Shaping a nanobody against a DUF3572 protein

How does a binder cover a greasy helical surface while also satisfying the polar groups around it? That is the problem posed by this site on a DUF3572 domain-containing protein from Erythrobacteraceae. Leucines, alanines and other nonpolar residues lie beside amides, hydroxyls, charges and exposed backbone, which need new partners if a binder displaces their water. All structures here are modeled, and every effect on binding is a computed estimate that has not been tested by experiment.

The target sequence is: MGDKYSYEKAFTIPQPPDSRFEDNSLSAQTLALAAIGWLVGDAERAERYMAMTGLDPDALRNGLADDAVLASILEFLTNYEPDLIKAAEALATTPEEIVAAHQELAQ

The starting nanobody is: EVQLVESGGGVVQPGGSLRLSCAASGFTIGDYNMYWYRQAAGIERELIAAILPWDLTWYVDSVKGRFTISRDNSENTMYLQMNSLRAEDTGLYYCARLRDPKKYNPVRGKLIWGQGTLVTVSS

Predicted structure:
């Protein structure tokens, strides 16, 4: 007679999500960080952003941990469609994803 | 050919320090946003630090004050100095860069990754 088995419930090993298609979108924070990197690469664009927010470069540097600052980066883009379109192209995303990320960070 | 190679991982006791390196080839590291991610077992990769133009830096709350991202453009290398390490910092650490928009496709994703370096924090 066999002994009682020591049983760890056999689990169905789930296949991981299909990683080939996973994460073709960026989180709202990652998208905002990518956007500020793109934005500060153009001096005139950076100056317009600083004027809109009242931030100077040191305040921006110290404030990136603040979701309100990250949201303001995306707000700047959503307020001027030519920049929004260029940013979406540069970041391989869509204007709609940038708008959605702004709404997420602004909560 | 763009490549990222992480190194510097190892086994360390809680409270210890490690410095990770990300050697870049095929591009100038100072021209790009650069990122550190980590992945604990059974969890999605987590963005933990970024370094951007103007040396703007960002950290996730769980590492802020303990980790410092930096880069040395003359060596084309990014670093992550990790101090006051905790058991929950255990995982694979990856550096990453966004793929150029014209080279993106769904199969390759939006980020170019290194192979990862393992950090184990245990007593």
């Amino acid at each position: 007679m066999g002994d009682k088995y020591s049983y760890e419930k056999a689990f169905t090993i789930p296949q991981p999500p299909d990683s080939r298609f996973e994460d073709n979108s960026l989180s709202a924070q990652t998208l905002a960080l990518a956007a500020i990197g793109w934005l500060v690469g153009d001096a005139e664009r950076a100056e317009r952003y600083m004027a809109m927010t009242g931030l100077d470069p040191d305040a921006l540097r110290n404030g990136l941990a603040d979701d309100a600052v990250l949201a303001s980066i995306l707000e700047f883009l959503t307020n001027y469609e030519p920049d929004l379109i260029k940013a979406a192209e540069a970041l391989a995303t869509t204007p709609e994803e940038i708008v959605a990320a702004h709404q997420e960070l602004a909560q | 050919e763009v490549q990222l190679v992480e190194s510097g991982g190892g086994v360390v006791q809680p409270g210890g320090s490690l410095r990770l390196s990300c050697a870049a080839s095929g591009f100038t590291i100072g021209d790009y946003n650069m990122y550190w991610y980590r992945q604990a077992a059974g969890i999605e990769r987590e963005l933990i630090a970024a370094i951007l133009p103007w040396d703007l830096t960002w950290y996730v709350d769980s590492v802020k004050g303990r980790f410092t991202i930096s880069r040395d453009n003359s060596e084309n290398t990014m670093y992550l100095q990790m101090n006051s390490l905790r058991a929950e910092d255990t995982g694979l650490y990856y550096c990453a860069r966004l793929r150029d928009p014209k080279k993106y496709n769904p199969v390759r994703g939006k980020l170019i990754w290194g192979q990862g370096t393992l950090v184990t924090v245990s007593s």

Residues are numbered sequentially along each chain, without an antibody numbering scheme. Each variant is made from, and compared with, the best design so far, called the parent sequence.

What happens with K110→H, in the binder's CDR3 loop? The variant ranks worse. The lysine forms a salt bridge with target E97, hydrogen bonds to the backbone of N24 and A92, and rests against N24 and L26. Histidine is shorter and mostly uncharged, so it probably cannot fill that role, though the variant has no reliable pose in which to check.

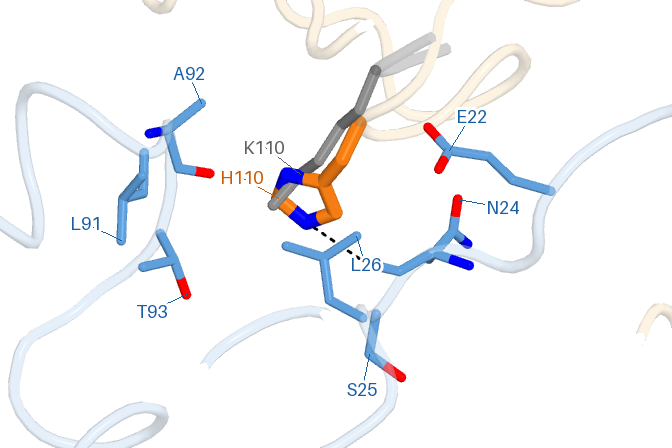
Binder K110→H is shown near target N24, L26 and A92, with the old side chain gray, the new one orange and target residues blue. Throughout, dashed lines are the polar contacts of just the one model drawn; the text goes by what most predictions agree on, which may be fewer bonds.

How does P53→V/P101→L/Y104→W/P106→G, spanning CDR2 and CDR3, fare? It is predicted to be strongly deleterious. In the parent sequence, binder P53 touches target G37 and V40, binder P101 touches target A90, and the other two hydrogen bond to target N24. The variant cannot be placed with confidence. Removing three prolines may loosen the loops, but no single mutation can be blamed.

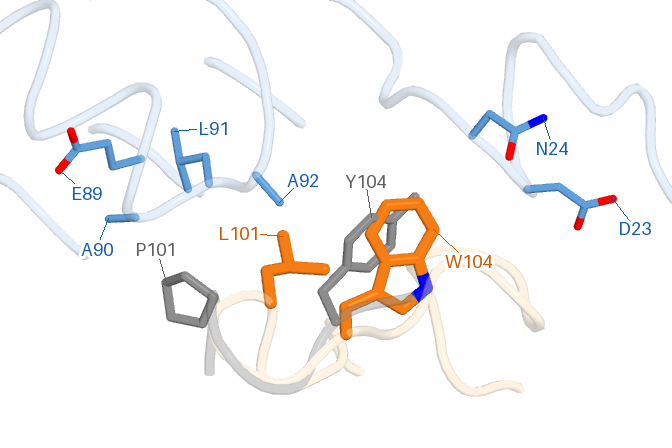
Binder P101→L/Y104→W is shown with target N24, E89, A90 and A92.

What does L56→T do in CDR2? The prediction is neutral, and the parent sequence stays. Leucine lies against target L60, R61 and L64, whereas threonine touches L60 and G63 and hydrogen bonds to the L60 backbone. The binder shifts, its W58 gaining a hydrogen bond to target D67 while its P53 leaves target G37 and V40. Gains and losses appear to cancel.

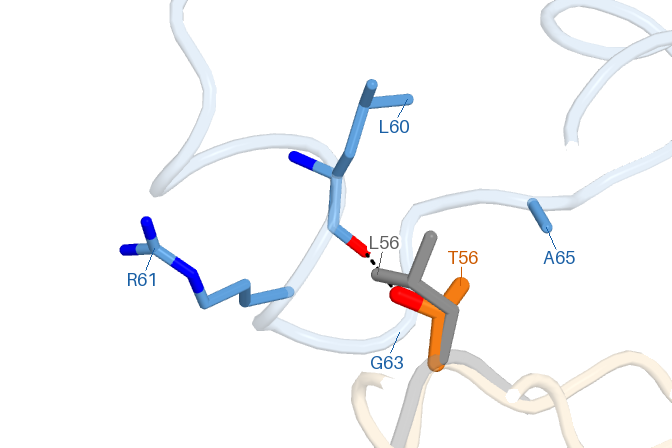
Binder L56→T is shown by target L60, R61 and G63, with the old binder laid onto the new pose.

And L56→M, at the same position? This ranks better and becomes the parent sequence. In a shifted pose, methionine keeps the contacts with target L60, R61 and L64 and also reaches I36 and V40. Its longer, flexible, nonpolar side chain seems to span two helical stretches that the branched leucine does not connect here.

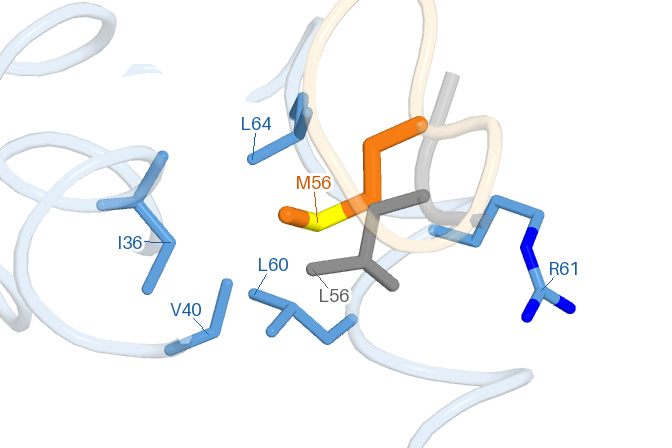
Binder L56→M is shown among target I36, V40, L60, R61 and L64.

Does removing a hydroxyl in CDR1, with Y35→F, matter? The mutation is predicted to be beneficial and is kept. Tyrosine only grazes target T30, L33 and A34, while phenylalanine settles against T30 and A34. The binder's framework Y37 also gains a hydrogen bond to target T30. The ring may sit closer when it has no polar tip to accommodate.

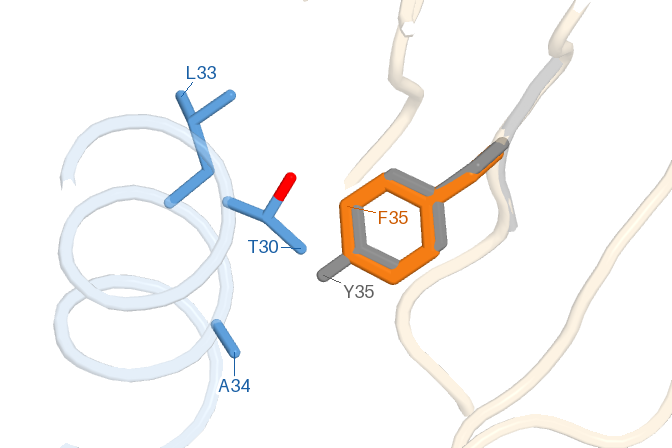
Binder Y35→F is shown beside target T30, L33 and A34.

What comes of P53→L/W54→L/W58→Y/K103→A, mostly in CDR2? It ranks worse. Binder W54 covers target V40, A46, M50 and P57, and of these leucine retains only V40. Binder Y58 gains a hydrogen bond to target Q29, but the pose shifts, binder position 53 loses target V40, and binder M56 loses target I36 and L64. Position 103 makes no lasting contact either way. Reduced nonpolar coverage is a plausible cost.

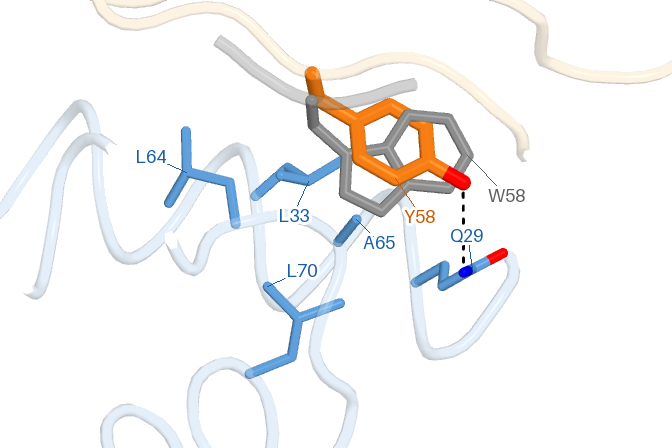
Binder W58→Y is shown with target Q29, L33, L64 and A65.

How about P53→N alone? The variant ranks far worse. Asparagine keeps proline's contacts with target G37 and V40 and adds a hydrogen bond to the G37 backbone. The pose shifts and binder M56 loses target I36, but these contacts hardly explain so large a drop. An added hydrogen bond does not guarantee a better design.

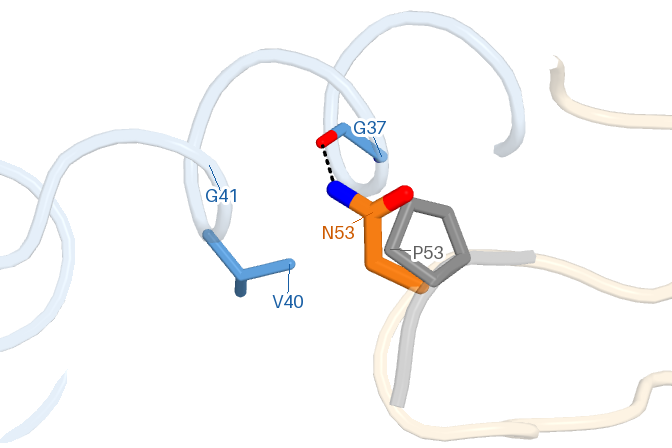
Binder P53→N is shown by target G37, V40 and G41, with the old binder laid onto the new pose.

Where does W58→Y/R108→K/G109→A, across CDR2 and CDR3, land? It is predicted to be neutral and is not kept. Tyrosine holds on to target L33 and trades L64 for A65. Neither new CDR3 residue steadily engages the target, and binder P106 loses its backbone hydrogen bond to target N24.

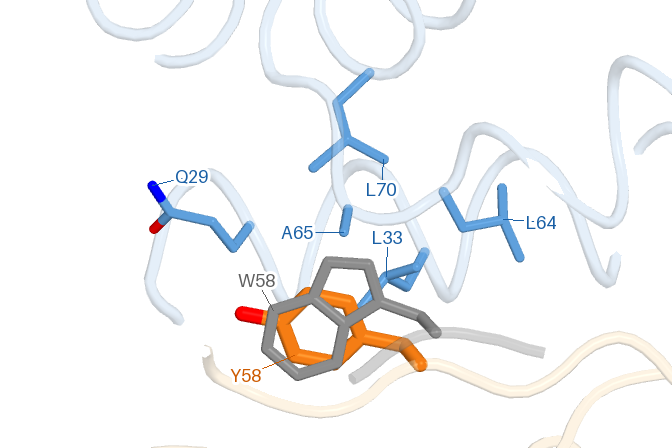
Binder W58→Y is shown near target L33, L64, A65 and L70.

What does G109→A do on its own? It ranks about level with the parent sequence, which stays. Glycine brushes target D23 and N24, while alanine touches E22, apparently to little effect.

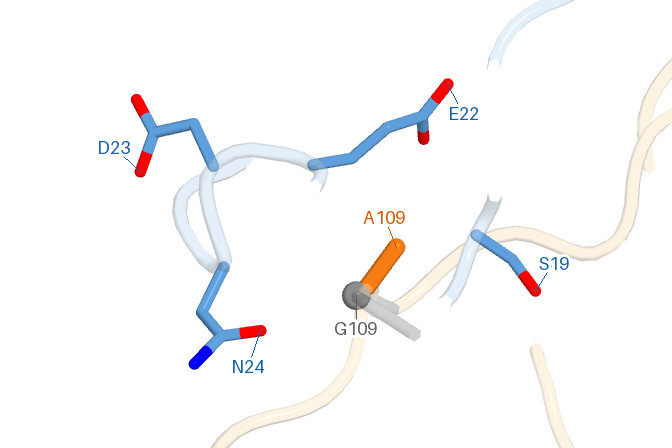
Binder G109→A is shown by target E22, D23 and N24, with the old binder laid onto the new pose.

What follows from L52→F/P106→S/V107→M/G109→Q? The prediction is strongly deleterious. In the parent sequence, CDR2 residue L52 sits on target L33, and the three CDR3 residues lie by target N24, with binder P106 hydrogen bonding to it. No dependable pose emerges for the variant, so crowding by the larger side chains is only a possibility.

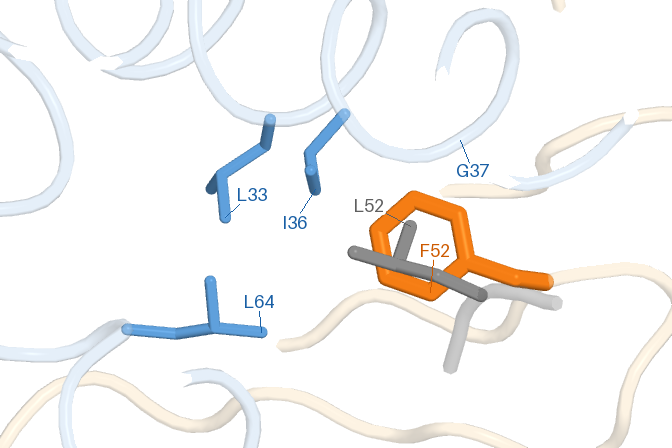
Binder L52→F is shown with target L33, I36, G37 and L64.

How does W58→Y/R99→E/R108→K/G109→A compare? It ranks better, and all four mutations are carried forward. Binder Y58 lies against target L33, L64 and A65. As the pose shifts, CDR3 gives up hydrogen bonds to target N24 for new contacts. Binder K108 hydrogen bonds to target S25 and touches E97, while binder A109 rests on target L26 and bonds through its backbone to E97.

The other three mutations were neutral together, so R99→E makes the difference in this background. Yet the glutamate only skims target A92. The charge reversal may act indirectly, by changing how CDR3 sits.

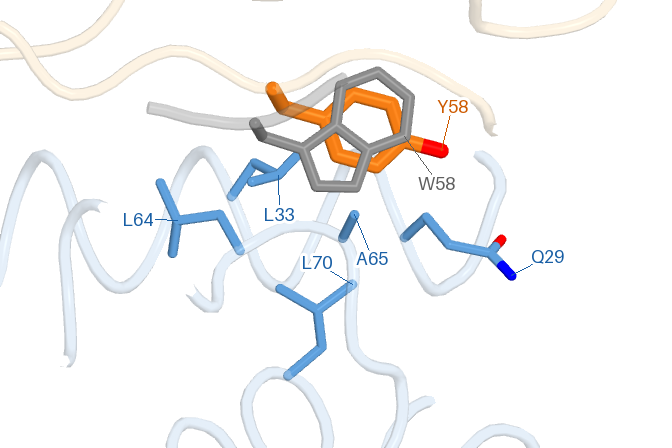
Binder W58→Y is shown among target Q29, L33, L64 and A65.

What is the effect of F35→L/L98→Y/P106→R/L111→S, in CDR1 and CDR3? This variant ranks far worse. In the parent sequence, binder F35 covers target T30 and A34, binder L98 meets target L26, A34 and L91, and binder L111 also leans on L26. Binder P106 is peripheral. The variant has no trustworthy pose, but changing size and polarity throughout one nonpolar cluster probably spoils its fit.

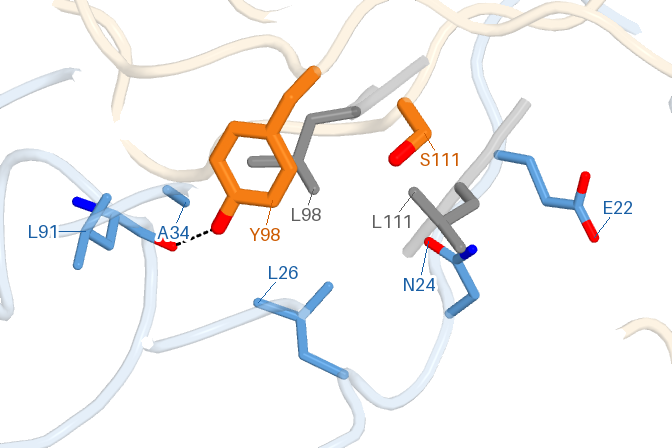
Binder L98→Y/L111→S is shown with target L26, A34 and L91.

And F35→M/Y58→F/N105→L/K110→N, which alters all three loops? It is predicted to be strongly deleterious. The binder loses its ring over target T30 and A34, along with the hydroxyl of the tyrosine beside target L33, L64 and A65. Binder N105 and K110 have little contact to lose at this stage. Without a reliable pose, the cause remains unresolved.

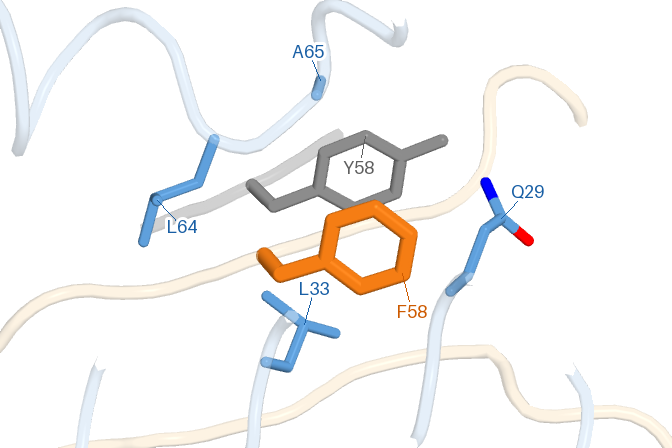
Binder Y58→F is shown beside target Q29, L33, L64 and A65.

What happens with G30→S/P53→N/V107→L, one mutation in each loop? The combination is predicted to be beneficial and becomes the parent sequence. Binder S30 makes no steady contact, and binder N53 again hydrogen bonds to the backbone of target G37. Where valine only grazed target T94 and E97, binder L107 bonds through its backbone to T93 and T94. The shifted pose also brings binder N105 onto target A92 and T93, although binder W54 loses its hydrogen bond to target R61.

P53→N alone ranked far worse in an earlier parent sequence while making the same local contacts. Either its effect depends on the surrounding sequence or its companions outweigh it.

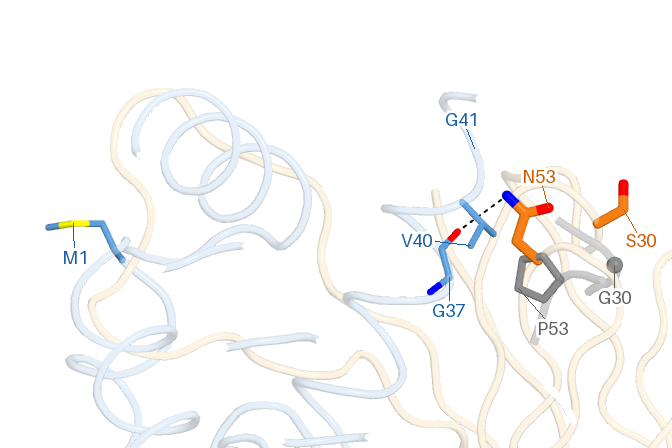
Binder G30→S/P53→N is shown with target G37, V40 and G41.

How does F35→Y/M56→L/K108→R/K110→P, which restores three starting residues, fare? It ranks worse. The binder adopts a different pose, in which its L56 matches methionine's contacts and its R108 gains a salt bridge to target E97 and a hydrogen bond to T93. However, binder Y35 loses the hold on target T30 and A34, and binder P110 has no steady contact. The loss at position 35 agrees with the earlier preference for phenylalanine, though proline may also constrain CDR3.

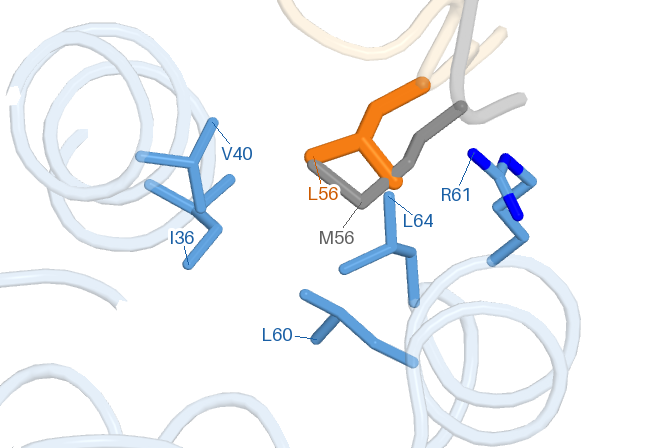
Binder M56→L is shown among target I36, V40, L60, R61 and L64.

What about L107→M, exchanging one nonpolar CDR3 residue for another? The mutation is predicted to be deleterious. The hydrogen bonds to target T93 and T94 vanish, binder N105 leaves target A92 and T93, and binder Y58 no longer lies against target Q29. Since the lost bonds come from the binder's backbone, leucine's side chain probably helps by positioning the loop.

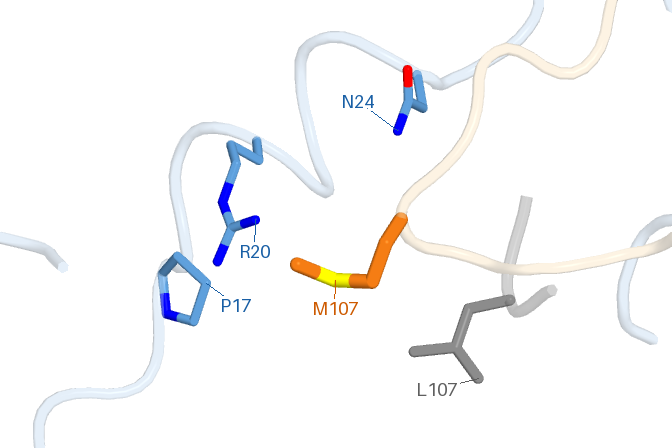
Binder L107→M is shown by target P17, R20 and N24, with the old binder laid onto the new pose.

Where does L52→Y/A109→G/L111→V rank? Far worse than the parent sequence. There, binder A109 nestles against target L26 and T93, with backbone hydrogen bonds to both and to E97. Binder L111 also touches target L26, and binder L52 touches target L33. The variant's placement is uncertain, but it may both thin the cover over L26 and crowd L33.

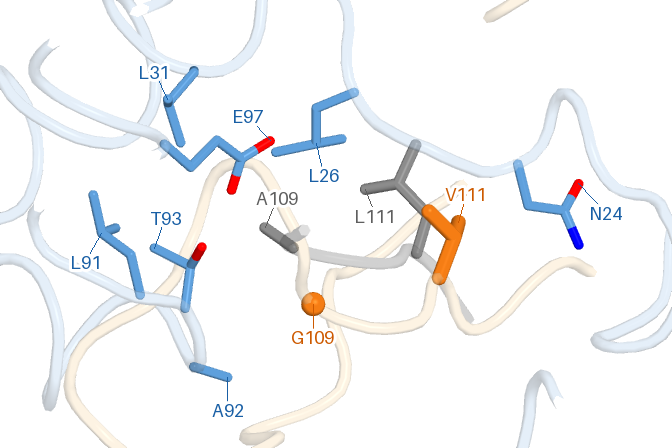
Binder A109→G/L111→V is shown by target L26, T93 and E97, with the variant laid onto the earlier design's pose.

What does N53→F/W54→Y/K108→H/A109→V do? It is predicted to be strongly deleterious. The mutations alter both the CDR2 pair over target G37, V40, A46 and P57 and the CDR3 pair against target S25, L26, T93 and E97. No convincing pose results. Extra bulk at binder positions 53 and 109 could obstruct close backbone approaches, but the four effects cannot be separated.

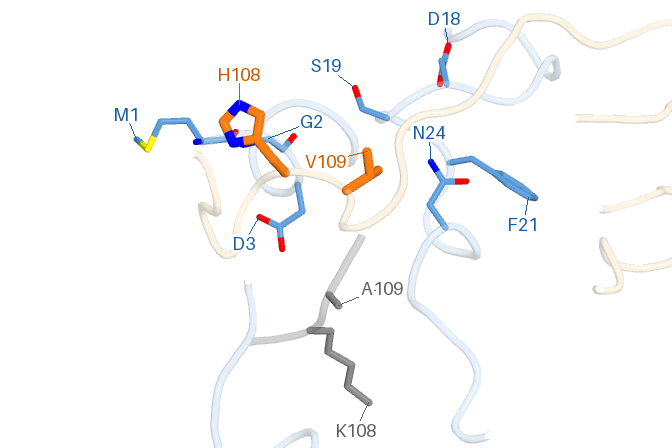
Binder K108→H/A109→V is shown by target D18, S19, F21 and N24, with the variant laid onto the earlier design's pose.

The best design overall carries G30→S/Y35→F/P53→N/L56→M/W58→Y/R99→E/V107→L/R108→K/G109→A. It ranks far better than the start, and its interface is modeled with confidence.

Its sequence is: EVQLVESGGGVVQPGGSLRLSCAASGFTISDYNMFWYRQAAGIERELIAAILNWDMTYYVDSVKGRFTISRDNSENTMYLQMNSLRAEDTGLYYCARLEDPKKYNPLKAKLIWGQGTLVTVSS

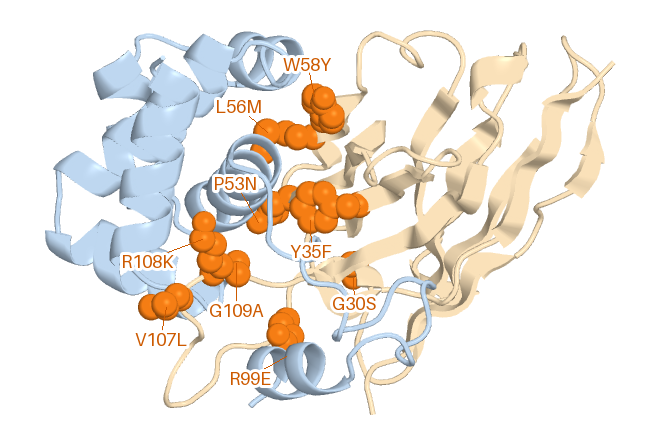
The whole final complex is shown with the target pale blue, the binder pale orange and side chains that differ from the start as orange spheres.

So what does this target want from a binder? On the helices, the predictions favor well-fitted nonpolar side chains. The clearest cases are phenylalanine at binder position 35, against target T30 and A34, and methionine at binder position 56, reaching from target I36 and V40 to L60 and L64. Binder L52, W54, Y58, L98 and L111 complete this cover with leucines and aromatic rings, although they are varied only in groups.

Along the target's loops, the predictions favor a CDR3 that presents its backbone for hydrogen bonding. Leucine at binder position 107 and a small alanine at 109 together engage target L26, T93, T94 and E97, in an arrangement that appears when binder E99 joins Y58, K108 and A109. Asparagine at binder position 53 is supported only in combination.

The predictions disfavor methionine at binder position 107, and combinations that shrink binder W54, replace F35, put an aromatic ring at 52 or disturb the cover over target L26. They also favor judging a new hydrogen bond or salt bridge by what happens to the rest of the interface, since several variants gain one and still rank worse.